The starting design is a helical minibinder of 92 residues that finds no reliable position on its target, a DUF5776 domain-containing protein from Lentilactobacillus. Every structure and binding effect described here comes from computation, and none has been measured.

Target sequence, possibly a single domain of the protein: MPKNKEITVIAARGVQAYKNKNLTRKTKAYKQGTHLRVKAIVKHNLTTRYQLSNGYFVSANKKLVIQGKA

Starting design: GKSLLERFKEILEKALAELKSAKKAADKKEDFENIDAMTRIVRRLKARPELPSPKEMEAYAEEIAGGEEGEENALRADIGYALLDKYRKLVS

Predicted complex (target, then binder):
Amino acid sequence: MPKNKEITVIAARGVQAYKNKNLTRKTKAYKQGTHLRVKAIVKHNLTTRYQLSNGYFVSANKKLVIQGKA
Amino acid sequence: GKSLLERFKEILEKALAELKSAKKAADKKEDFENIDAMTRIVRRLKARPELPSPKEMEAYAEEIAGGEEGEENALRADIGYALLDKYRKLVS
């Protein structure tokens, strides 16, 4: 996967970032319209996470974020 | 070959495995409660003798995602909508 791929927060309420890939241990929240740099796509058993360049994880749920610029 | 029901149950097993992993990583009472709630719903879905209809599956996914309150919980939303997505691809 390209190392510098971006995602855009599309959820009106924003998206929560977490310290671990299981989406527990909240850290930062990002507002709608924020562009986030993804360093890795982490595939889990059923679901996928984006690992941000700062090391935190967000859901790859397309209702919350989309690939590229909105 | 495997039936659609068997393939769906394998998808549900992946959900249960993910919930088990999340439970090991959790440290807040709220996280444990949400994980347990999702686990109960997924087990109920897995126990069915037949595939749910599309309408039934949408209801299960919404219940897993937690409706209004649960949609703020990223894990609930992810599990619920991922199961719905996998179901739809399976039956298409």

Each mutant is built on the incumbent, the best design so far, and compared with it. Residues belong to the binder unless marked as the target's. While the starting design is the incumbent, the residues being replaced have no contacts that can be assigned.

I11P+A25Q+D27N puts a proline in helix 1 and amide side chains at the end of that helix and in the following loop. The set is predicted to be neutral and is not kept. The mutant does settle into a pose, with Q25 against target N20, N27 against target R25 and P11 grazing target L46, but these contacts bring no net gain.

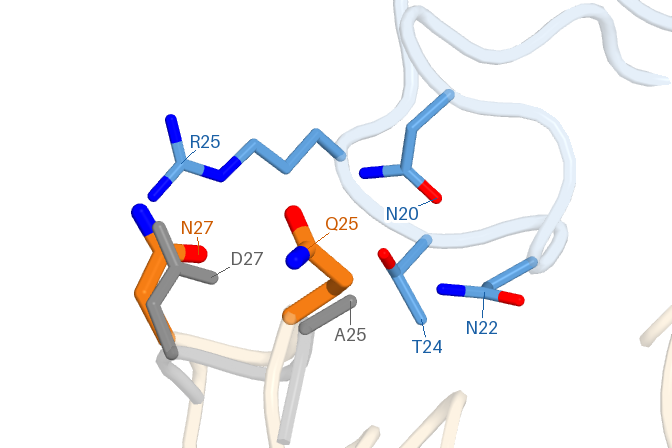
A25Q and D27N near target N20, N22, T24 and R25, with old side chains in gray, new ones in orange and target residues in blue. In every panel, a dashed line is a polar contact in that particular model; the description keeps to bonds found in a majority of the models.

D78L+I79T+L83I removes an acid from helix 4 and introduces two beta-branched residues. It ranks lower and has no dependable pose. Losing the carboxylate or weakening the helix could be responsible, though there are no contacts to decide between them.

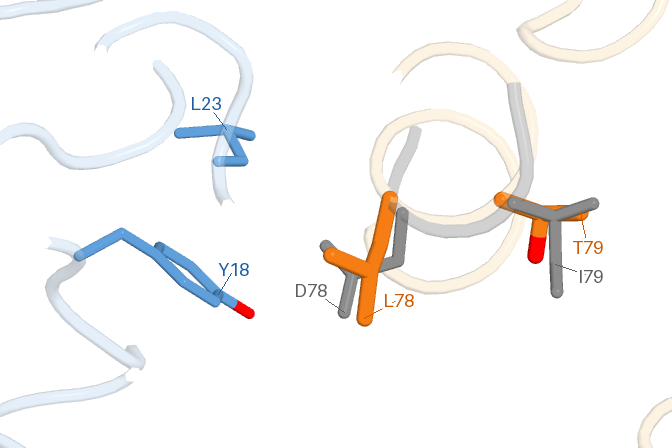
D78L and I79T near target Y18 and L23, with the old binder overlaid on the new pose.

E68P+I79M+L83A places proline in the loop before helix 4 and changes the same two hydrophobic positions in that helix. Predicted binding is about the same. The binder's placement remains uncertain, so this says little about what the positions prefer.

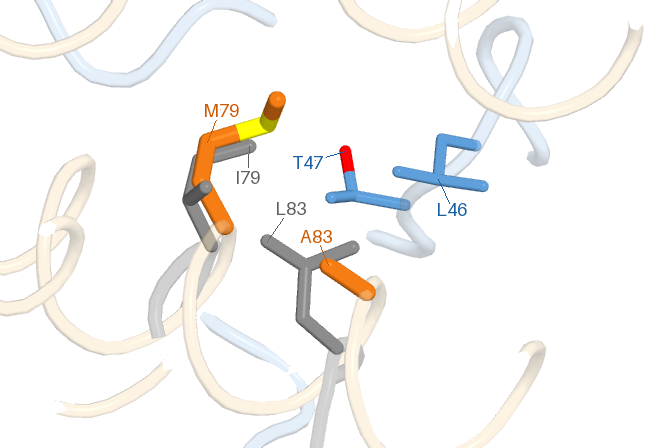
I79M and L83A beside target L46 and T47.

A15S+L75H+D78I adds a hydroxyl to helix 1, while in helix 4 it makes a hydrophobic position polar and an acidic one hydrophobic. The predicted effect is negative, and no clear interface forms. This is the second unfavorable mutant to lack D78, although the accompanying mutations could equally matter.

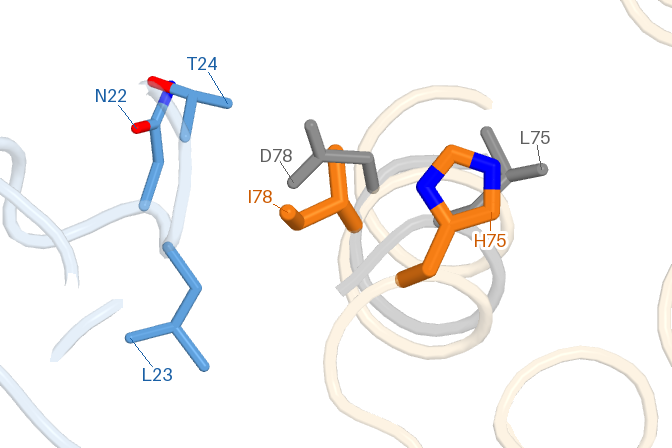
D78I and L75H near target N22, L23 and T24, with the old binder overlaid on the new pose.

A25N+D27H+D31N alters the stretch from the end of helix 1 into helix 2, removing two negative charges. The mutant is predicted to bind worse and has no defined pose. Aspartates near the start of a helix often stabilize it, so the cost may lie in the binder's own fold.

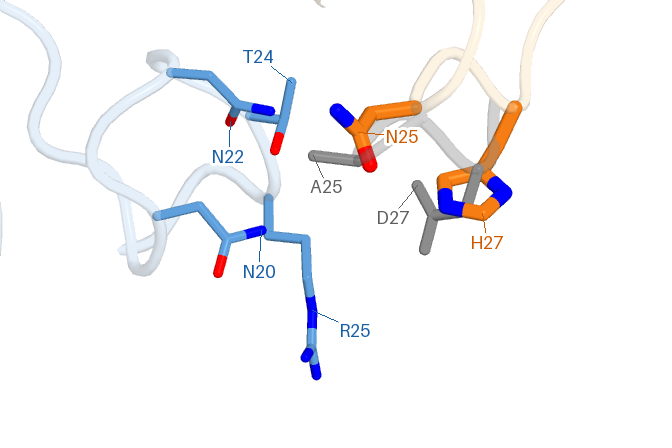
A25N and D27H with target N20, N22, T24 and R25.

E72K+A74P+A77P reverses a loop charge and replaces two alanines early in helix 4 with proline. It ranks lower, again without a trustworthy interface. Proline lacks the backbone NH needed for helical hydrogen bonding, and two so close together plausibly distort the helix.

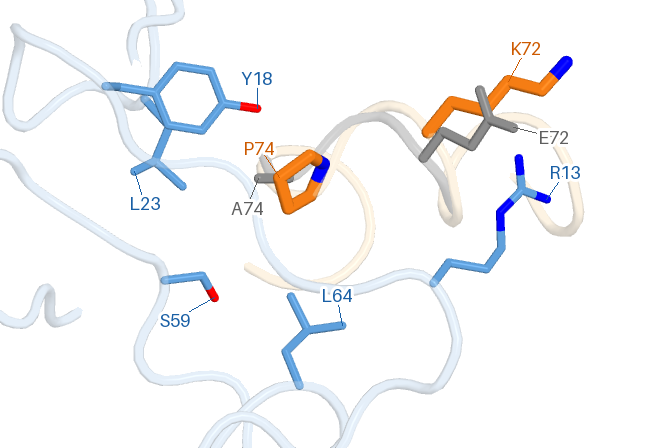
A74P and E72K with target R13, Y18, L23, S59 and L64.

A26L+L75F+L83D enlarges a residue in the loop after helix 1 and swaps two helix 4 leucines for an aromatic ring and an acid. Predicted binding is weaker. With the pose unresolved, contacts offer no explanation.

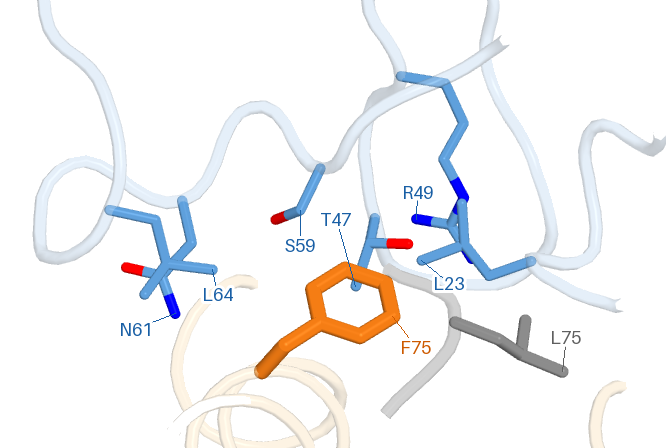
L75F among target L23, T47, R49, S59, N61 and L64, with the old binder overlaid on the new pose.

K14T+D78V+Y81E removes a lysine from helix 1 and, in effect, moves an acid one turn along helix 4. The combination is predicted to be deleterious and yields no reliable pose. Threonine and valine are both mediocre helix formers, and the new glutamate apparently cannot make up for whatever is lost.

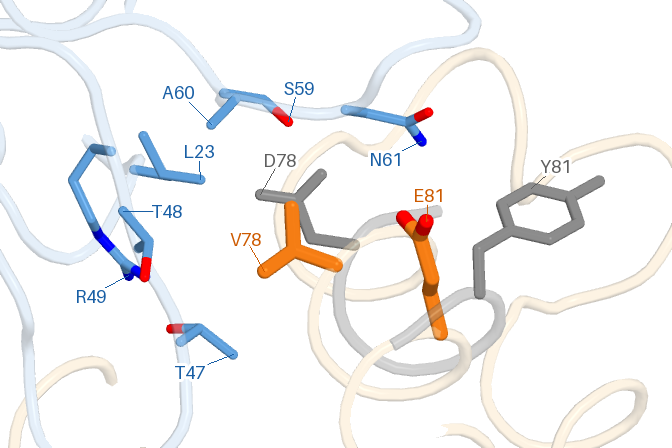
D78V and Y81E with target L23, T47, T48, R49, S59, A60 and N61.

E18V+D78N+Y81N removes an acid from each of helices 1 and 4 and exchanges the tyrosine for a small amide. It ranks below the incumbent, with no clear placement. Leucine, isoleucine, valine and now the similarly shaped asparagine have all replaced D78 in unfavorable mutants. That suggests a role for its charge, though none of them tests the position alone.

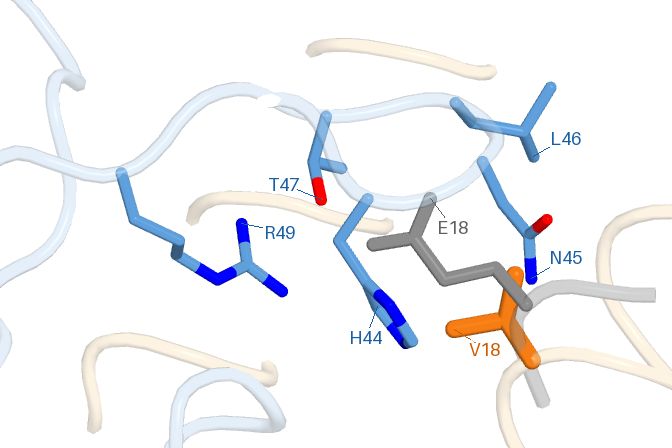
E18V beside target H44, N45, L46, T47 and R49.

S21E replaces a small hydroxyl side chain on helix 1 with a longer, acidic one. The ranking is essentially unchanged, and the starting design stays. A pose does emerge, in which E21 hydrogen-bonds to target H44 and N45. Such bonds may only repay the cost of taking the carboxylate out of water.

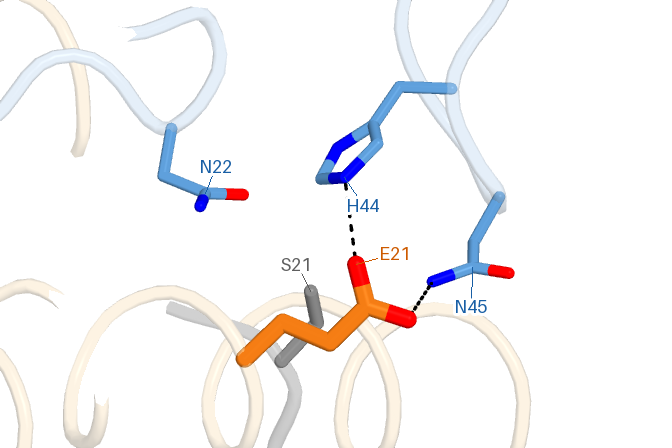
S21E with target N22, H44 and N45.

E72K now reverses the charge in the loop before helix 4 on its own. It is predicted to be neutral, and the pose stays undefined. By comparison, the two prolines look like the cause of the loss in E72K+A74P+A77P.

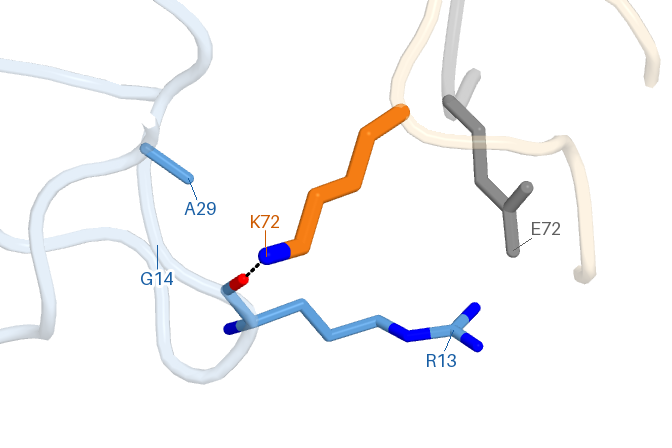
E72K near target R13, G14 and A29.

E72R makes the same reversal with a guanidinium group. Predicted binding hardly moves, and there is still no dependable interface. A binder with no settled position may simply be insensitive to this charge.

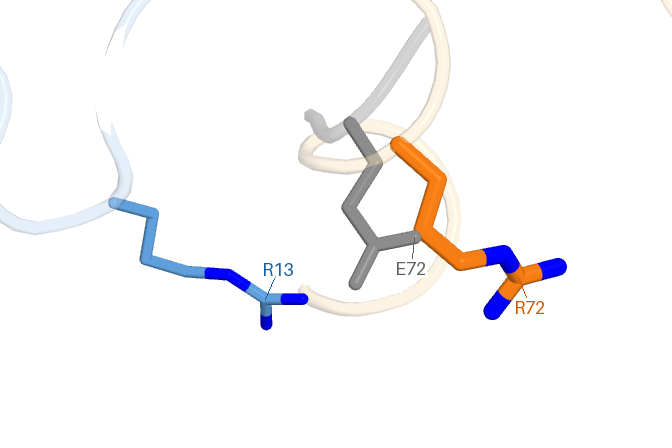
E72R beside target R13.

I11V+A74Q+Y81D trims a helix 1 side chain and gives helix 4 an amide and a short acid. This mutant ranks higher and becomes the incumbent. It has a defined pose, in which D81 hydrogen-bonds to target N61 and lies against target K63, forming a salt bridge. Q74 rests on target Q16 and L64 and hydrogen-bonds to the backbone of the former, while V11 only brushes target L46. Pairing an acid with an amide and a lysine is a plausible source of the gain, but the three mutations cannot be separated. Unlike the earlier mutant carrying Y81E, this one also retains D78.

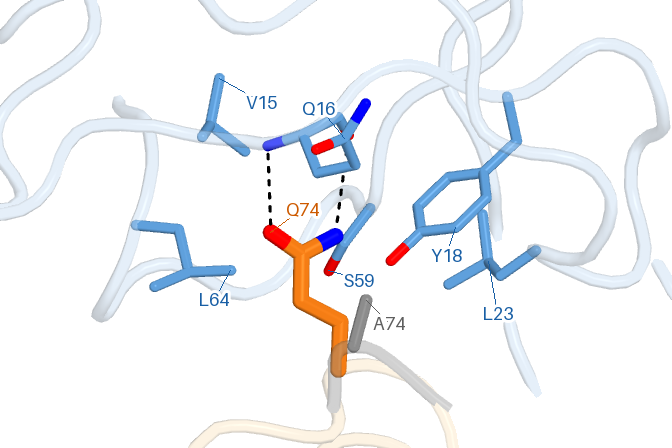
A74Q among target V15, Q16, Y18, L23, S59 and L64.

E18H+Q74M+L75I changes one residue in helix 1 and two in helix 4. In the incumbent, E18 lies against target H44 and T47, hydrogen-bonds to the backbone of target L46 and T47 and to that threonine's side chain, and forms a salt bridge with target R49. Q74 contacts target Q16 and L64, and L75 skims target N22, L23 and R49. Predicted binding is far weaker, and the defined pose disappears. E18H is the likeliest cause, since histidine cannot reproduce a carboxylate that accepts several hydrogen bonds while pairing with arginine. Losing the Q74 amide or adding a beta-branched residue at 75 may also contribute.

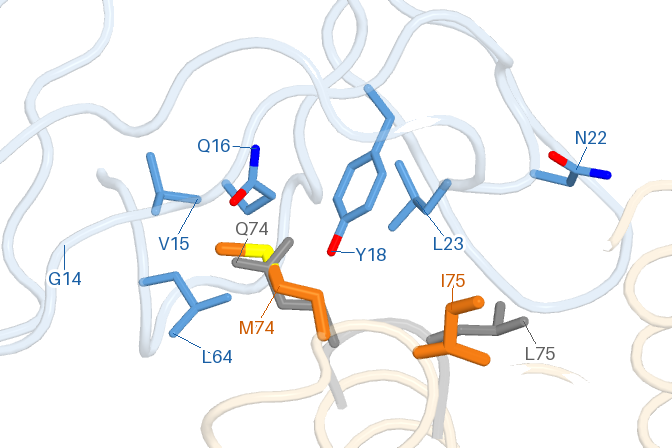
Q74M and L75I with target G14, V15, Q16, Y18, N22, L23 and L64.

A77V adds two methyl groups to a helix 4 residue in marginal contact with target N61. The predicted effect is positive, and the mutation is carried forward. V77 still makes only glancing contact with that asparagine, but its neighbors shift: Q74 leaves target Q16 for target S59, and D78 loses a salt bridge to target R49. The extra bulk may reseat helix 4, as the valine's own contacts do not explain the gain.

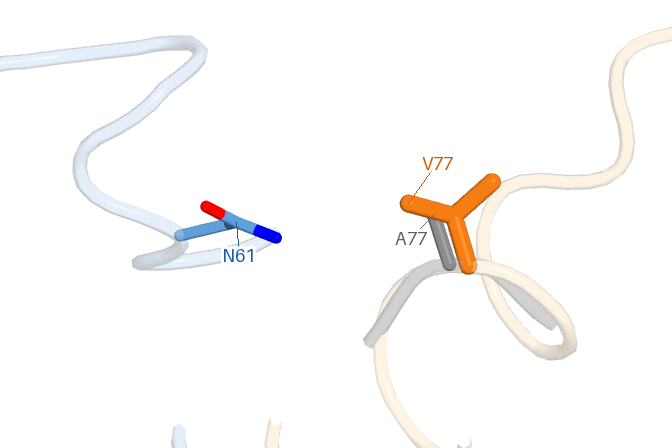
A77V next to target N61.

K46L replaces a helix 2 lysine that has no persistent contact with the target. The mutant ranks level with the incumbent and is not kept. The new leucine does not engage the target either. A salt bridge between D27 and target R25 drops out, which suggests that this pair contributes little.

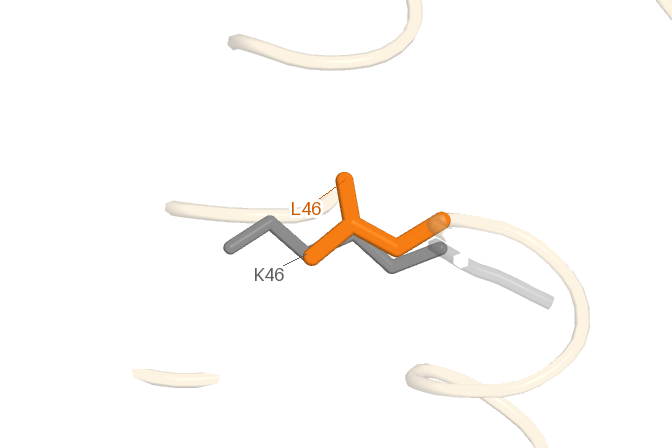
K46L, with no target residue close enough to be drawn.

E69D shortens an acid in the loop before helix 4, also without a lasting target contact. It is predicted to bind worse. D69 likewise stays off the target, but Q74 moves from target S59 back to target Q16, and D78 regains its salt bridge with target R49. This partly undoes the shift seen with A77V, so the loop may influence how helix 4 sits. An extra salt bridge need not improve a design.

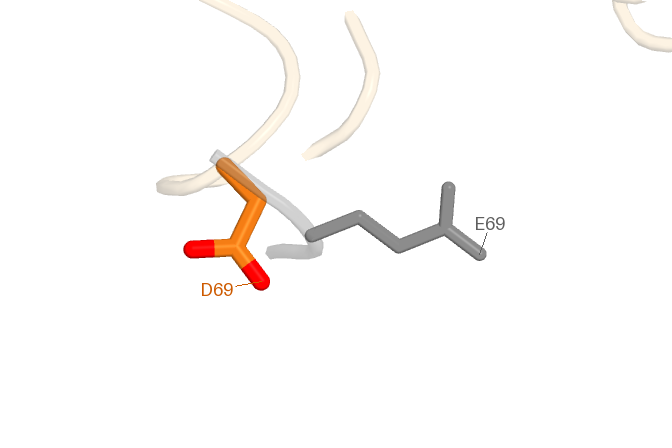
E69D, with no target residue within drawing range.

S21E+F32L+M38A replaces the helix 1 serine, which now hydrogen-bonds to target N22, and shrinks two hydrophobic helix 2 residues that have no stable target contacts. The mutant is predicted to bind far better and takes over as the incumbent. E21 rests against target H44 in place of the serine's hydrogen bond, and D78 gains contact with target T47. These modest changes do not fully account for so large an effect. S21E alone is neutral in the starting design, so it may need the interface established since then, or the smaller helix 2 residues may let the helices settle differently.

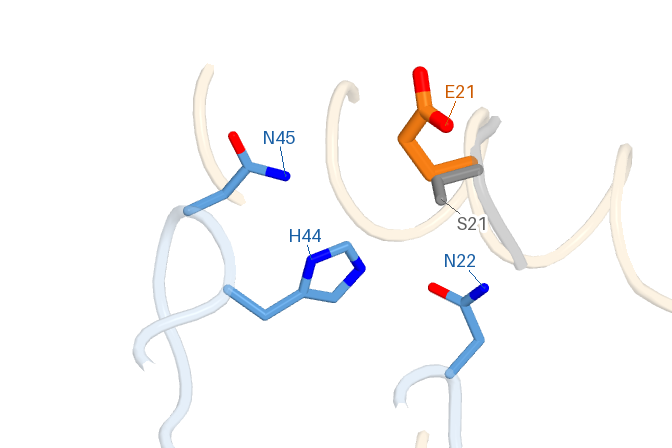
S21E alongside target N22, H44 and N45.

E21L+E72Y+D81N replaces three acids: E21 against target H44, loop residue E72 in a salt bridge with target R13, and D81 paired with target N61 and K63. It ranks far lower. L21 only grazes target N22, H44 and N45, Y72 leans on target R13 without the charge pairing, and N81 scarcely reaches target N61 and K63. Elsewhere, A22 loses target N22, and Q74 trades target L23 for target Y18 and a hydrogen bond to the backbone of target Q16. Breaking both salt bridges to a basic surface is the likely cause, although each mutation's share is unknown.

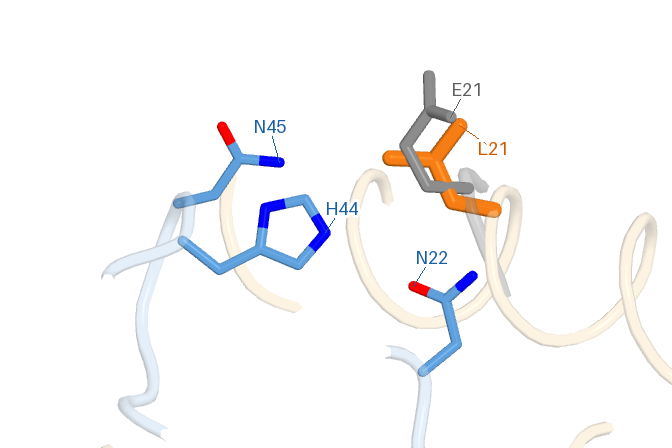
E21L with target N22, H44 and N45.

The best design overall carries I11V+S21E+F32L+M38A+A74Q+A77V+Y81D. It ranks far higher than the starting design and has a confidently predicted interface.

Final design: GKSLLERFKEVLEKALAELKEAKKAADKKEDLENIDAATRIVRRLKARPELPSPKEMEAYAEEIAGGEEGEENQLRVDIGDALLDKYRKLVS

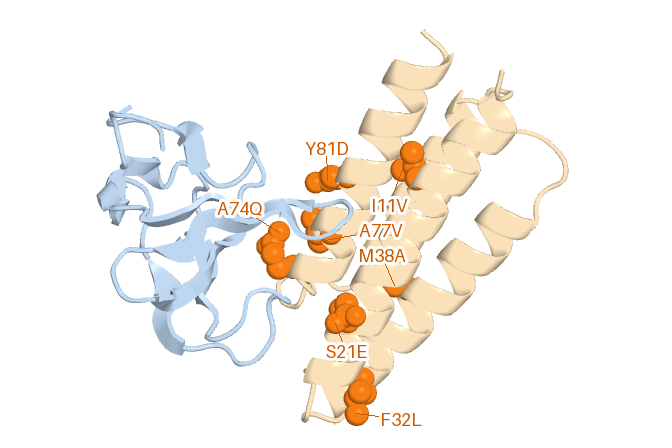
The whole final complex, with the target in pale blue, the binder in pale orange and side chains that differ from the start as orange spheres.

The predictions favor a binder that presents carboxylates to this target's basic and polar residues, from helix 1, helix 4 and the loop before it. Glutamate at 18 has the richest network, joining the backbone of target L46 and T47 to the side chains of target T47 and R49. Aspartate at 78 hydrogen-bonds to target S59 and N61, and aspartate at 81 bridges target N61 and K63. In the loop, E72 and the backbone of G70 hold target R13. Most support for these acids comes from modelled contacts and combined mutations, so their individual weights are uncertain.

Around them, the favored design fits E21 against target H44, K14 against target N45, and Q74 against target L23 and S59. Small alanines at 22 and 25 meet target N22, while A82, L83 and the long side chain of K86 gather around the hydrophobic target L46. Valine is preferred to alanine at 77, and the smaller L32 and A38 are favored as a set with E21.

The predictions argue against replacing the acids at 18, 78 and 81 with uncharged residues, even similar amides, and against stripping those at 21 and 72 along with them. They also disfavor prolines in helix 4 and shortening E69, a residue that seems to matter without holding on to the target itself.